# An antibody Fv against stage V sporulation protein S

The starting design is an antibody Fv modelled against stage V sporulation protein S from Streptomyces, or possibly one domain of it.

Target sequence: MGTDNGNEKVFRVGTNTPTKELGSAIAHAIYDGKDVVIRAVGHGAIGQAGKGIAVAEGHAAKQAVRLKTNFGFFTTTMPDKKEVSGLLMRVGRD

Starting design: VH: QVQLQQSGPELVKPGASVKISCKASGYTFTSSVMNWVKQRPGQGLEWIGRIMPSDGDTNYSEKFKGKATLTADKSSSTAYMHLSSLTSVDSAVYFCARLYLGEETNFYFDYWGQGTSVTVSS VL: DILLTQSPAILSVSPGERVSLSCRASQSIEDSLHWYQQRTNGSPRPLIKYATTLESGIPSRFSGSGSGTDFTLNINSVESEDIADYFCQQNSGDVRTFGAGTKLELK

Numbering is sequential along each chain, and residues without a VH or VL label belong to the target. All structures and outcomes come from computation, not experiment.

The Fv sits over a target helix. VH Arg50 and VL Arg96 form salt bridges with Glu21, VH Asp57 pairs with Lys20, and CDR-H1 meets His28. CDR-H3 covers Leu22 and Ala25 and reaches the strand at Val10, while VL contacts Arg12, Asn16 and Pro79.

## The strand edge and the Asn16 loop

The first mutant is VH Glu103Pro with VL Ser92Val/Gly93Thr. VH Glu103 grazes Lys9 and Val10, VL Ser92 hydrogen-bonds to Asn16, and VL Gly93 brushes Asn16 and Pro18. Predicted binding is far worse than that of the starting design, and the mutant is dropped. Valine rests on Asn16 without the hydrogen bond, and VL Asp94 now lies near the like-charged Glu21. Proline may also constrain CDR-H3, but the effects cannot be separated.

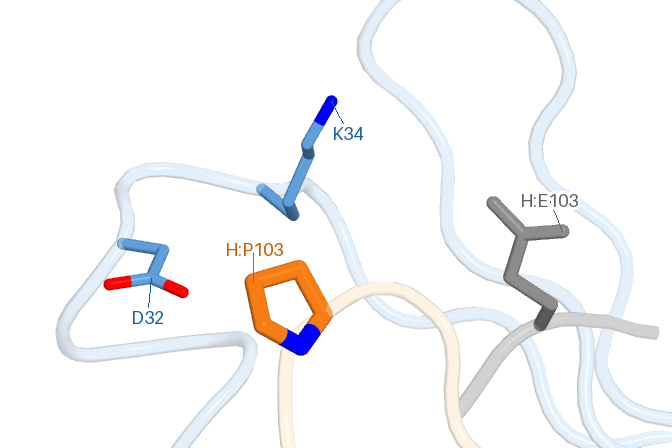
VH Glu103Pro near target Asp32 and Lys34, with the old binder laid onto the new pose, the old side chain gray, the new one orange and target residues blue. These views use one predicted model apiece and draw its polar contacts as dashes; the text follows the consensus of the predictions, so the two can differ.

Next comes VH Ser31Arg/Gly102Tyr with VL Gly93Ser. VH Ser31 lies against His28, VH Gly102 skims Lys9 and Phe11, and VL Gly93 is at the fringe of the Asn16 loop. Predicted affinity stays about the same, so nothing is kept. Arginine adds a salt bridge to Asp32, and VH Tyr102 makes a backbone hydrogen bond to Lys9. These gains may be offset by VL Asp94 again approaching Glu21.

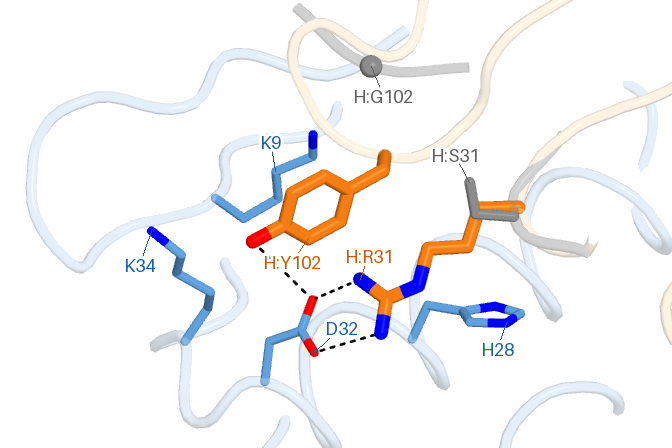
VH Gly102Tyr/Ser31Arg with target Lys9, His28, Asp32 and Lys34, the old binder laid onto the new pose.

## Along the helix

VH Ser54Ala/Asp55Tyr/Gly102Asp changes three residues that only lightly touch the target, at Ser24, His59 and the Lys9 strand respectively. This mutant is predicted to be a weaker binder and is set aside. Tyrosine settles against Ser24 and His59, but VH Ser31 loses its packing on His28 and VL Asp94 nears Glu21. The added bulk may disturb the fit along the helix.

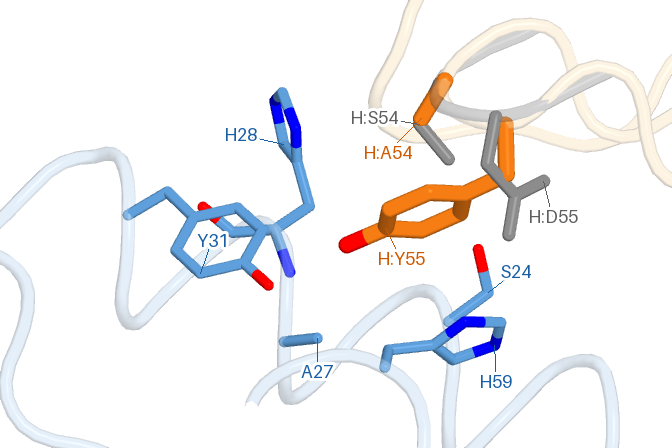
VH Asp55Tyr/Ser54Ala with target Ser24, Ala27, His28, Tyr31 and His59, the old binder laid onto the new pose.

VH Ser31Asp/Asp57Gly/Phe107Ser replaces the residues contacting His28, Lys20 and Leu22, respectively. The combination is predicted to be roughly neutral for binding and is not adopted. The Fv shifts, giving up the Lys20 salt bridge, while VH Asp31 pairs with Lys9, VH Ser107 meets Asn16 and VH Leu99 reaches Pro18. The new contacts apparently compensate for the old.

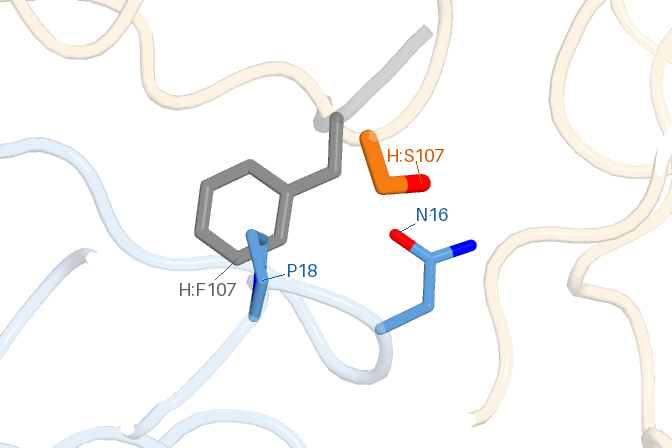
VH Phe107Ser with target Asn16 and Pro18, the old binder laid onto the new pose.

VH Asn106Glu with VL Ser92Asn/Arg96Phe alters a slight contact with Arg12, the hydrogen bond to Asn16 and a salt bridge to Glu21. Modelled binding is far worse than that of the best design so far, still the original. No reliable pose emerges, so new contacts cannot be read. A plausible cause is that phenylalanine cannot balance the charge of Glu21.

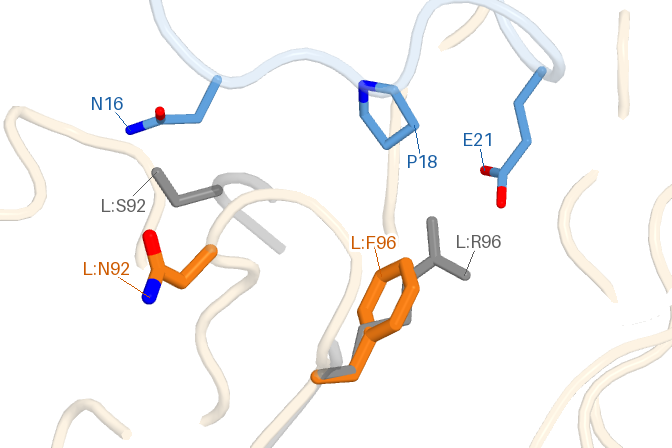
VL Arg96Phe/Ser92Asn with target Asn16, Pro18 and Glu21, the mutant laid onto the earlier design's pose.

## CDR-H2 and the VL contacts at Arg12

In VH Met52Leu/Glu103Asp with VL Tyr50Trp, the outgoing methionine lies on Lys20 and Glu21, the glutamate grazes the strand, and the tyrosine rests on Arg12. Predicted affinity goes up, making this the best design so far. Leucine and tryptophan keep the same partners, VH Asp103 barely reaches Val10, and VH Glu104 gains packing on Val10. Leucine's lower flexibility and tryptophan's broader face against arginine could both help, though neither is tested alone.

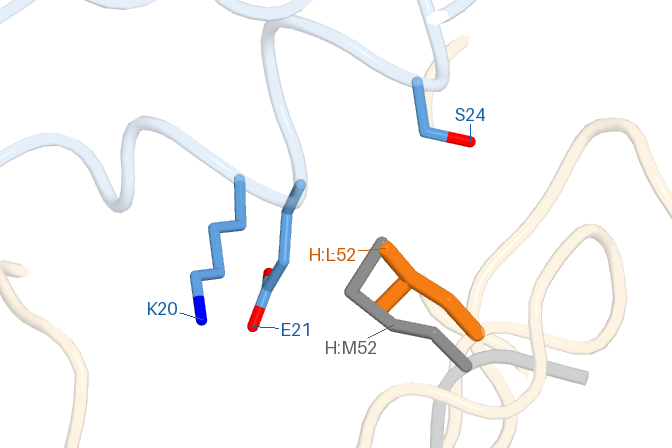
VH Met52Leu with target Lys20, Glu21 and Ser24.

On this new background comes VH Thr30Ile/Ser54Thr with VL Asp31Glu. VH Thr30 packs against and hydrogen-bonds to His28, VH Ser54 now bonds to Ser24, and VL Asp31 pairs with Arg12. The mutant is predicted to be a stronger binder, and all three substitutions are carried forward. Isoleucine keeps the His28 packing, while VH Thr54 both touches and hydrogen-bonds to that histidine. The longer VL Glu31 holds Arg12 and reaches Pro79, and VL Glu30 gains a bond to the Thr15 backbone. Slightly larger side chains seem to fill out both ends of the site.

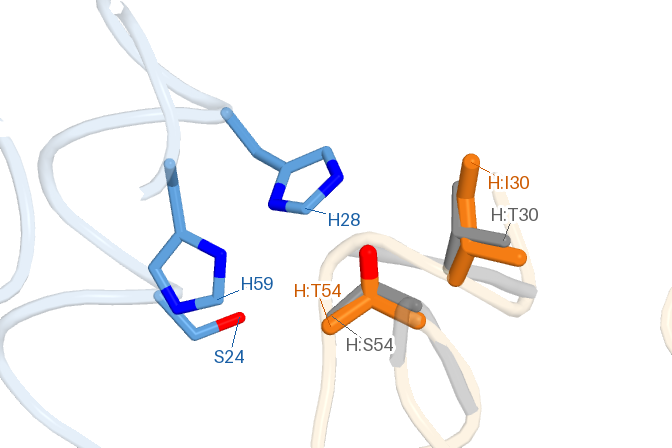
VH Ser54Thr/Thr30Ile with target Ser24, His28 and His59.

VH Leu52Ile/Thr54Ala/Asn106Ser changes the residues lying on Lys20 and Glu21, on His28, and on Phe11. It is predicted to be detrimental to binding and is discarded. Isoleucine keeps both partners, but alanine hardly reaches His28 and serine has no lasting contact. Shortening those two side chains is the likelier cost.

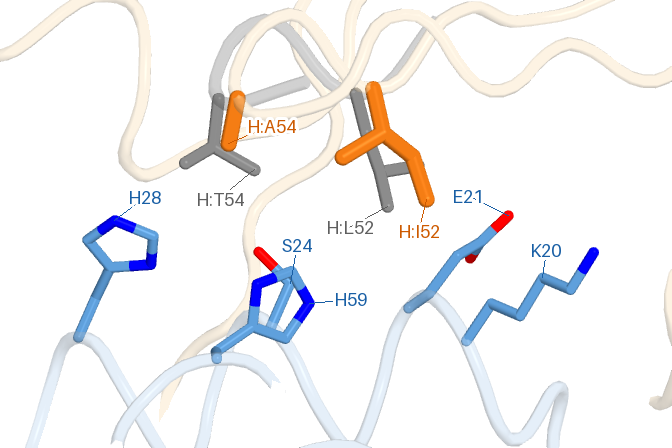
VH Leu52Ile/Thr54Ala with target Lys20, Glu21, Ser24, His28 and His59.

VH Leu52Ile is then paired with VL Glu31Asp/Trp50Tyr, which restores the original residues facing Arg12. Computed binding is on par with the best design so far, which stays in place. Arg12 remains engaged, contacts with Pro79 and Arg39 disappear, and hydrogen bonds form to Val10 and Asn16. Isoleucine thus looks tolerable at VH 52, and the larger VL residues look dispensable in this combination.

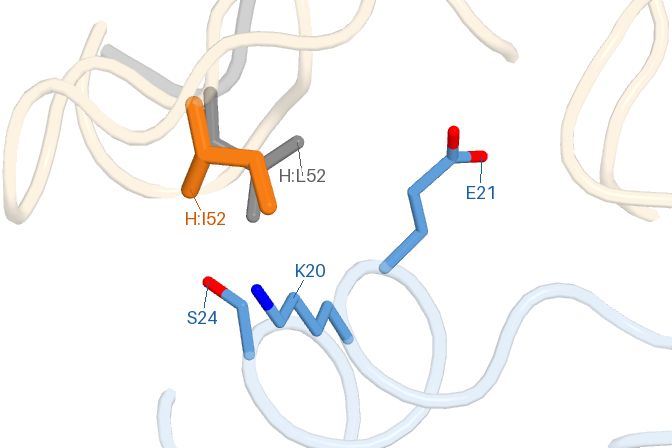
VH Leu52Ile with target Lys20, Glu21 and Ser24.

VH Leu52Pro/Thr54Trp/Asp103Asn replaces the leucine over Lys20 and Glu21, the threonine on His28 and the aspartate beside Val10. Predicted affinity falls sharply, and the mutant is dropped. Proline makes no stable contact, tryptophan lies on His59 instead of His28, and asparagine packs against Val10. The pose shifts, and VL Glu31 loses its salt bridge to Arg12. CDR-H2 probably cannot absorb such changes in shape without moving the Fv.

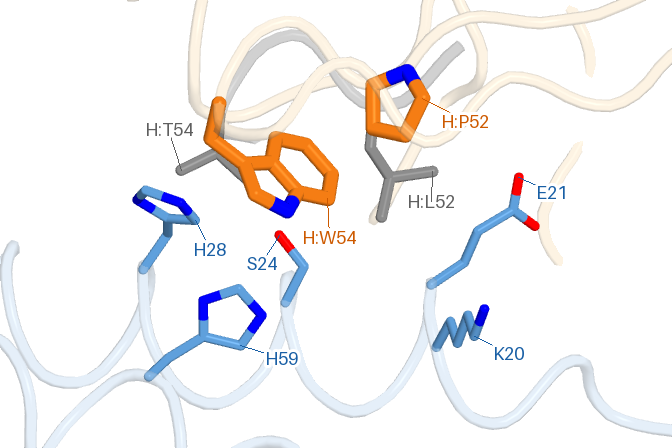
VH Thr54Trp/Leu52Pro with target Lys20, Glu21, Ser24, His28 and His59.

## CDR-H3 and the surrounding loops

The next mutant is VH Ile30Ser/Asn106Met with VL Ser92Asn. The outgoing residues touch His28, Phe11 and, through a backbone hydrogen bond, Thr17. It is predicted to bind much like the best design so far and is not kept. Serine hydrogen-bonds to His28, methionine preserves the Phe11 contact, and asparagine lies on Asn16. VH Thr54 switches its bond to Ser24. These positions appear to accept alternatives that keep them in touch with the target.

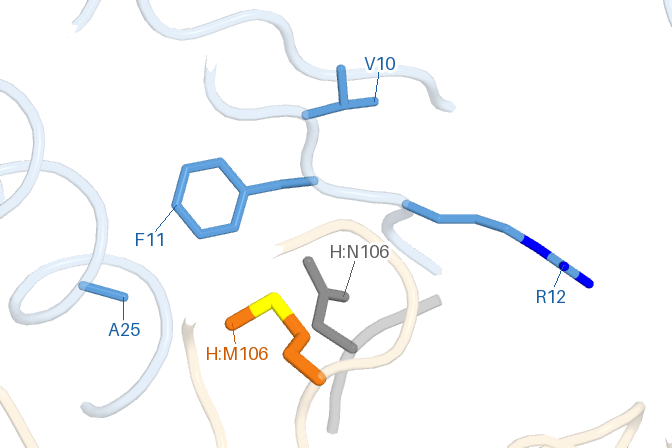
VH Asn106Met with target Val10, Phe11, Arg12 and Ala25.

VH Asp103Asn/Glu104Ile comes with VL Ser92Leu. VH Asp103 grazes Val10, VH Glu104 holds Val10 by backbone bonding and packing while pairing with Arg39, and VL Ser92 bonds to Thr17. The set is predicted to be strongly detrimental and is discarded. Isoleucine retains only the backbone bond, and leucine barely meets the loop. The Arg39 salt bridge has been lost before with little predicted effect, so the wider loosening, including at Phe11 and Glu21, probably contributes.

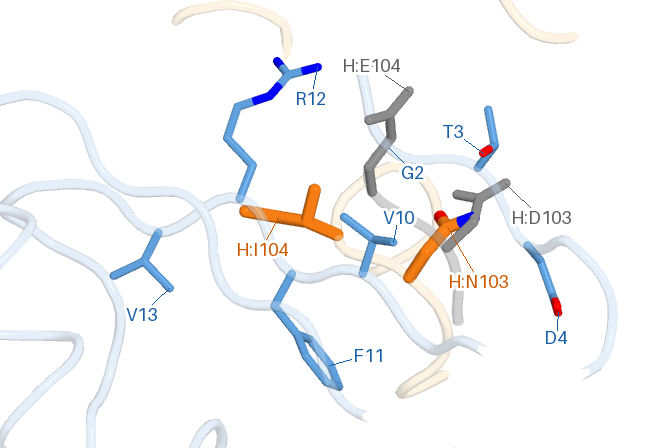
VH Glu104Ile/Asp103Asn with target Gly2, Thr3, Asp4 and Val10 through Val13.

VH Asp57Ser with VL Glu30Ala/Arg96Asn replaces the partners of Lys20, Thr15 and Glu21, respectively. Expected binding is far worse than that of the best design so far, which is retained. The model finds no dependable pose. Both mutants lacking VL Arg96 end this way, pointing to its salt bridge, although each also changes other contacts.

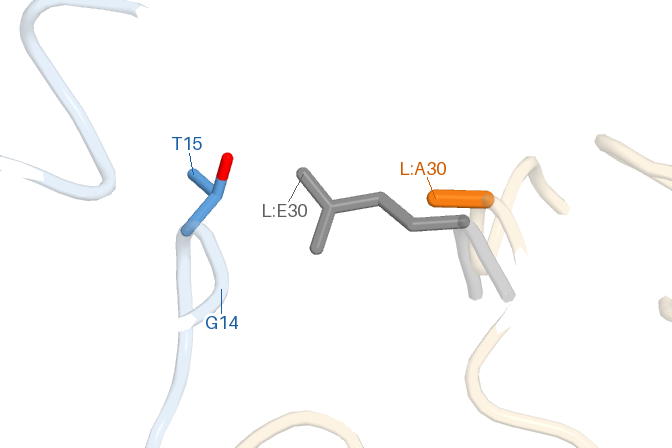
VL Glu30Ala with target Gly14 and Thr15, the mutant laid onto the earlier design's pose.

VH Ser31Asp/Asn106His/Phe107Tyr changes the residues against His28, against Phe11, and against Thr17 and Leu22. Predicted affinity drops steeply, and none is kept. Aspartate and tyrosine make only glancing contacts, and histidine leaves Phe11. The added hydroxyl may fit poorly beside Leu22. Serine at VH 107 was tolerated earlier, but in a shifted pose.

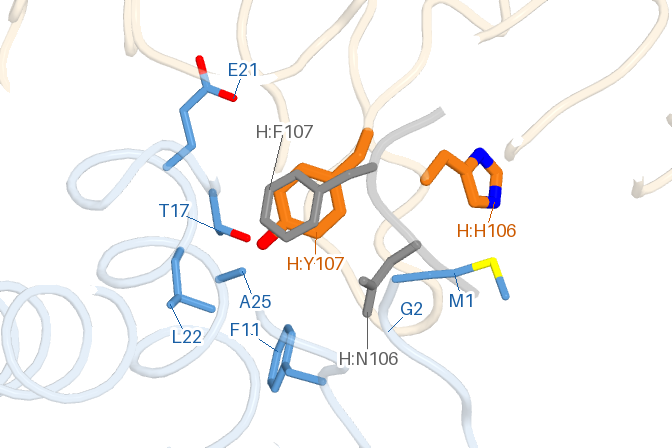
VH Phe107Tyr/Asn106His with target Met1, Gly2, Phe11, Thr17, Glu21, Leu22 and Ala25.

In VH Leu101Asn/Gly102Tyr with VL Ser92Tyr, the outgoing leucine covers Ala25, the glycine skims Lys9 and Val10, and the serine bonds to Thr17. This mutant is predicted to be a much weaker binder and is dropped. The tyrosines rest on Lys9 and Asn16, but asparagine loses Ala25 and VH Phe107 lifts off Thr17 and Leu22. Since VH Gly102Tyr appeared in a neutral mutant, lost nonpolar packing or bulk at VL 92 is the likelier cause.

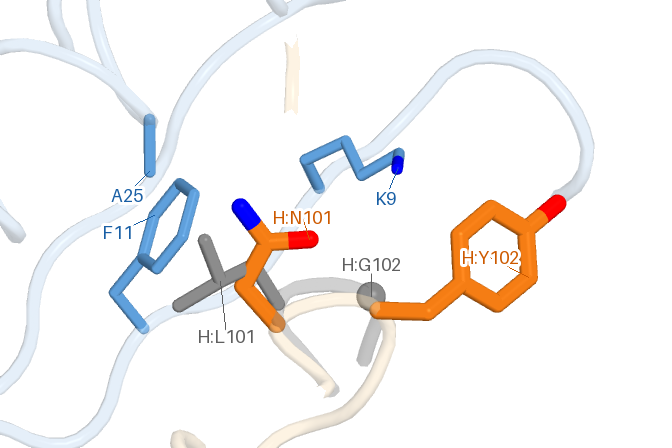
VH Gly102Tyr/Leu101Asn with target Lys9, Phe11 and Ala25.

## The resulting design

The best design overall carries VH Thr30Ile/Met52Leu/Ser54Thr/Glu103Asp and VL Asp31Glu/Tyr50Trp. It is predicted to bind far better than the starting design, with a confidently modelled interface.

Final design: VH: QVQLQQSGPELVKPGASVKISCKASGYTFISSVMNWVKQRPGQGLEWIGRILPTDGDTNYSEKFKGKATLTADKSSSTAYMHLSSLTSVDSAVYFCARLYLGDETNFYFDYWGQGTSVTVSS VL: DILLTQSPAILSVSPGERVSLSCRASQSIEESLHWYQQRTNGSPRPLIKWATTLESGIPSRFSGSGSGTDFTLNINSVESEDIADYFCQQNSGDVRTFGAGTKLELK

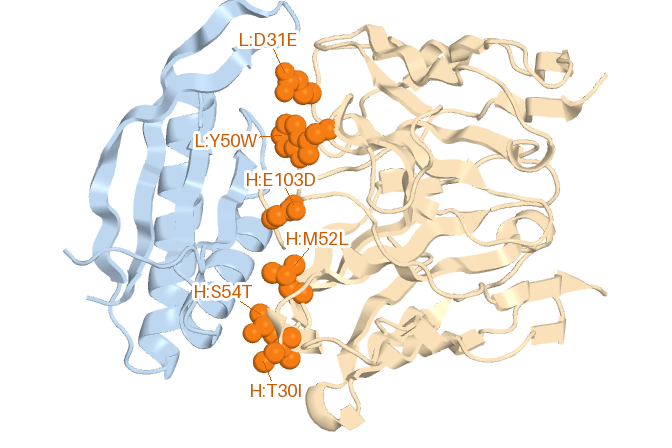
The whole final complex, with the target pale blue, the binder pale orange and side chains that differ from the start as orange spheres.

## What this target wants

The predictions favor complementary charges around the helix: VH Arg50 and VL Arg96 at Glu21, and VH Asp57 at Lys20, though one shifted pose manages without the last. They favor leucine or isoleucine at VH 52, with nonpolar VH Leu101 and Phe107 over Ala25 and Leu22. His28 suits threonine at VH 54, alongside either packing or hydrogen bonding from VH 30.

Along the strand, the models favor VH Glu104 against Val10 and an asparagine or methionine at VH 106 that reaches Phe11. Arg12 suits an acid at VL 31 and an aromatic ring at VL 50, and the neighboring loop suits a small polar residue at VL 92.

The predictions argue against removing VL Arg96, putting valine, leucine or tyrosine at VL 92, placing proline at VH 52 or 103, using alanine or tryptophan at VH 54, and making VH 101 or 107 more polar. Every substitution was tested in combination, so these preferences remain inferences.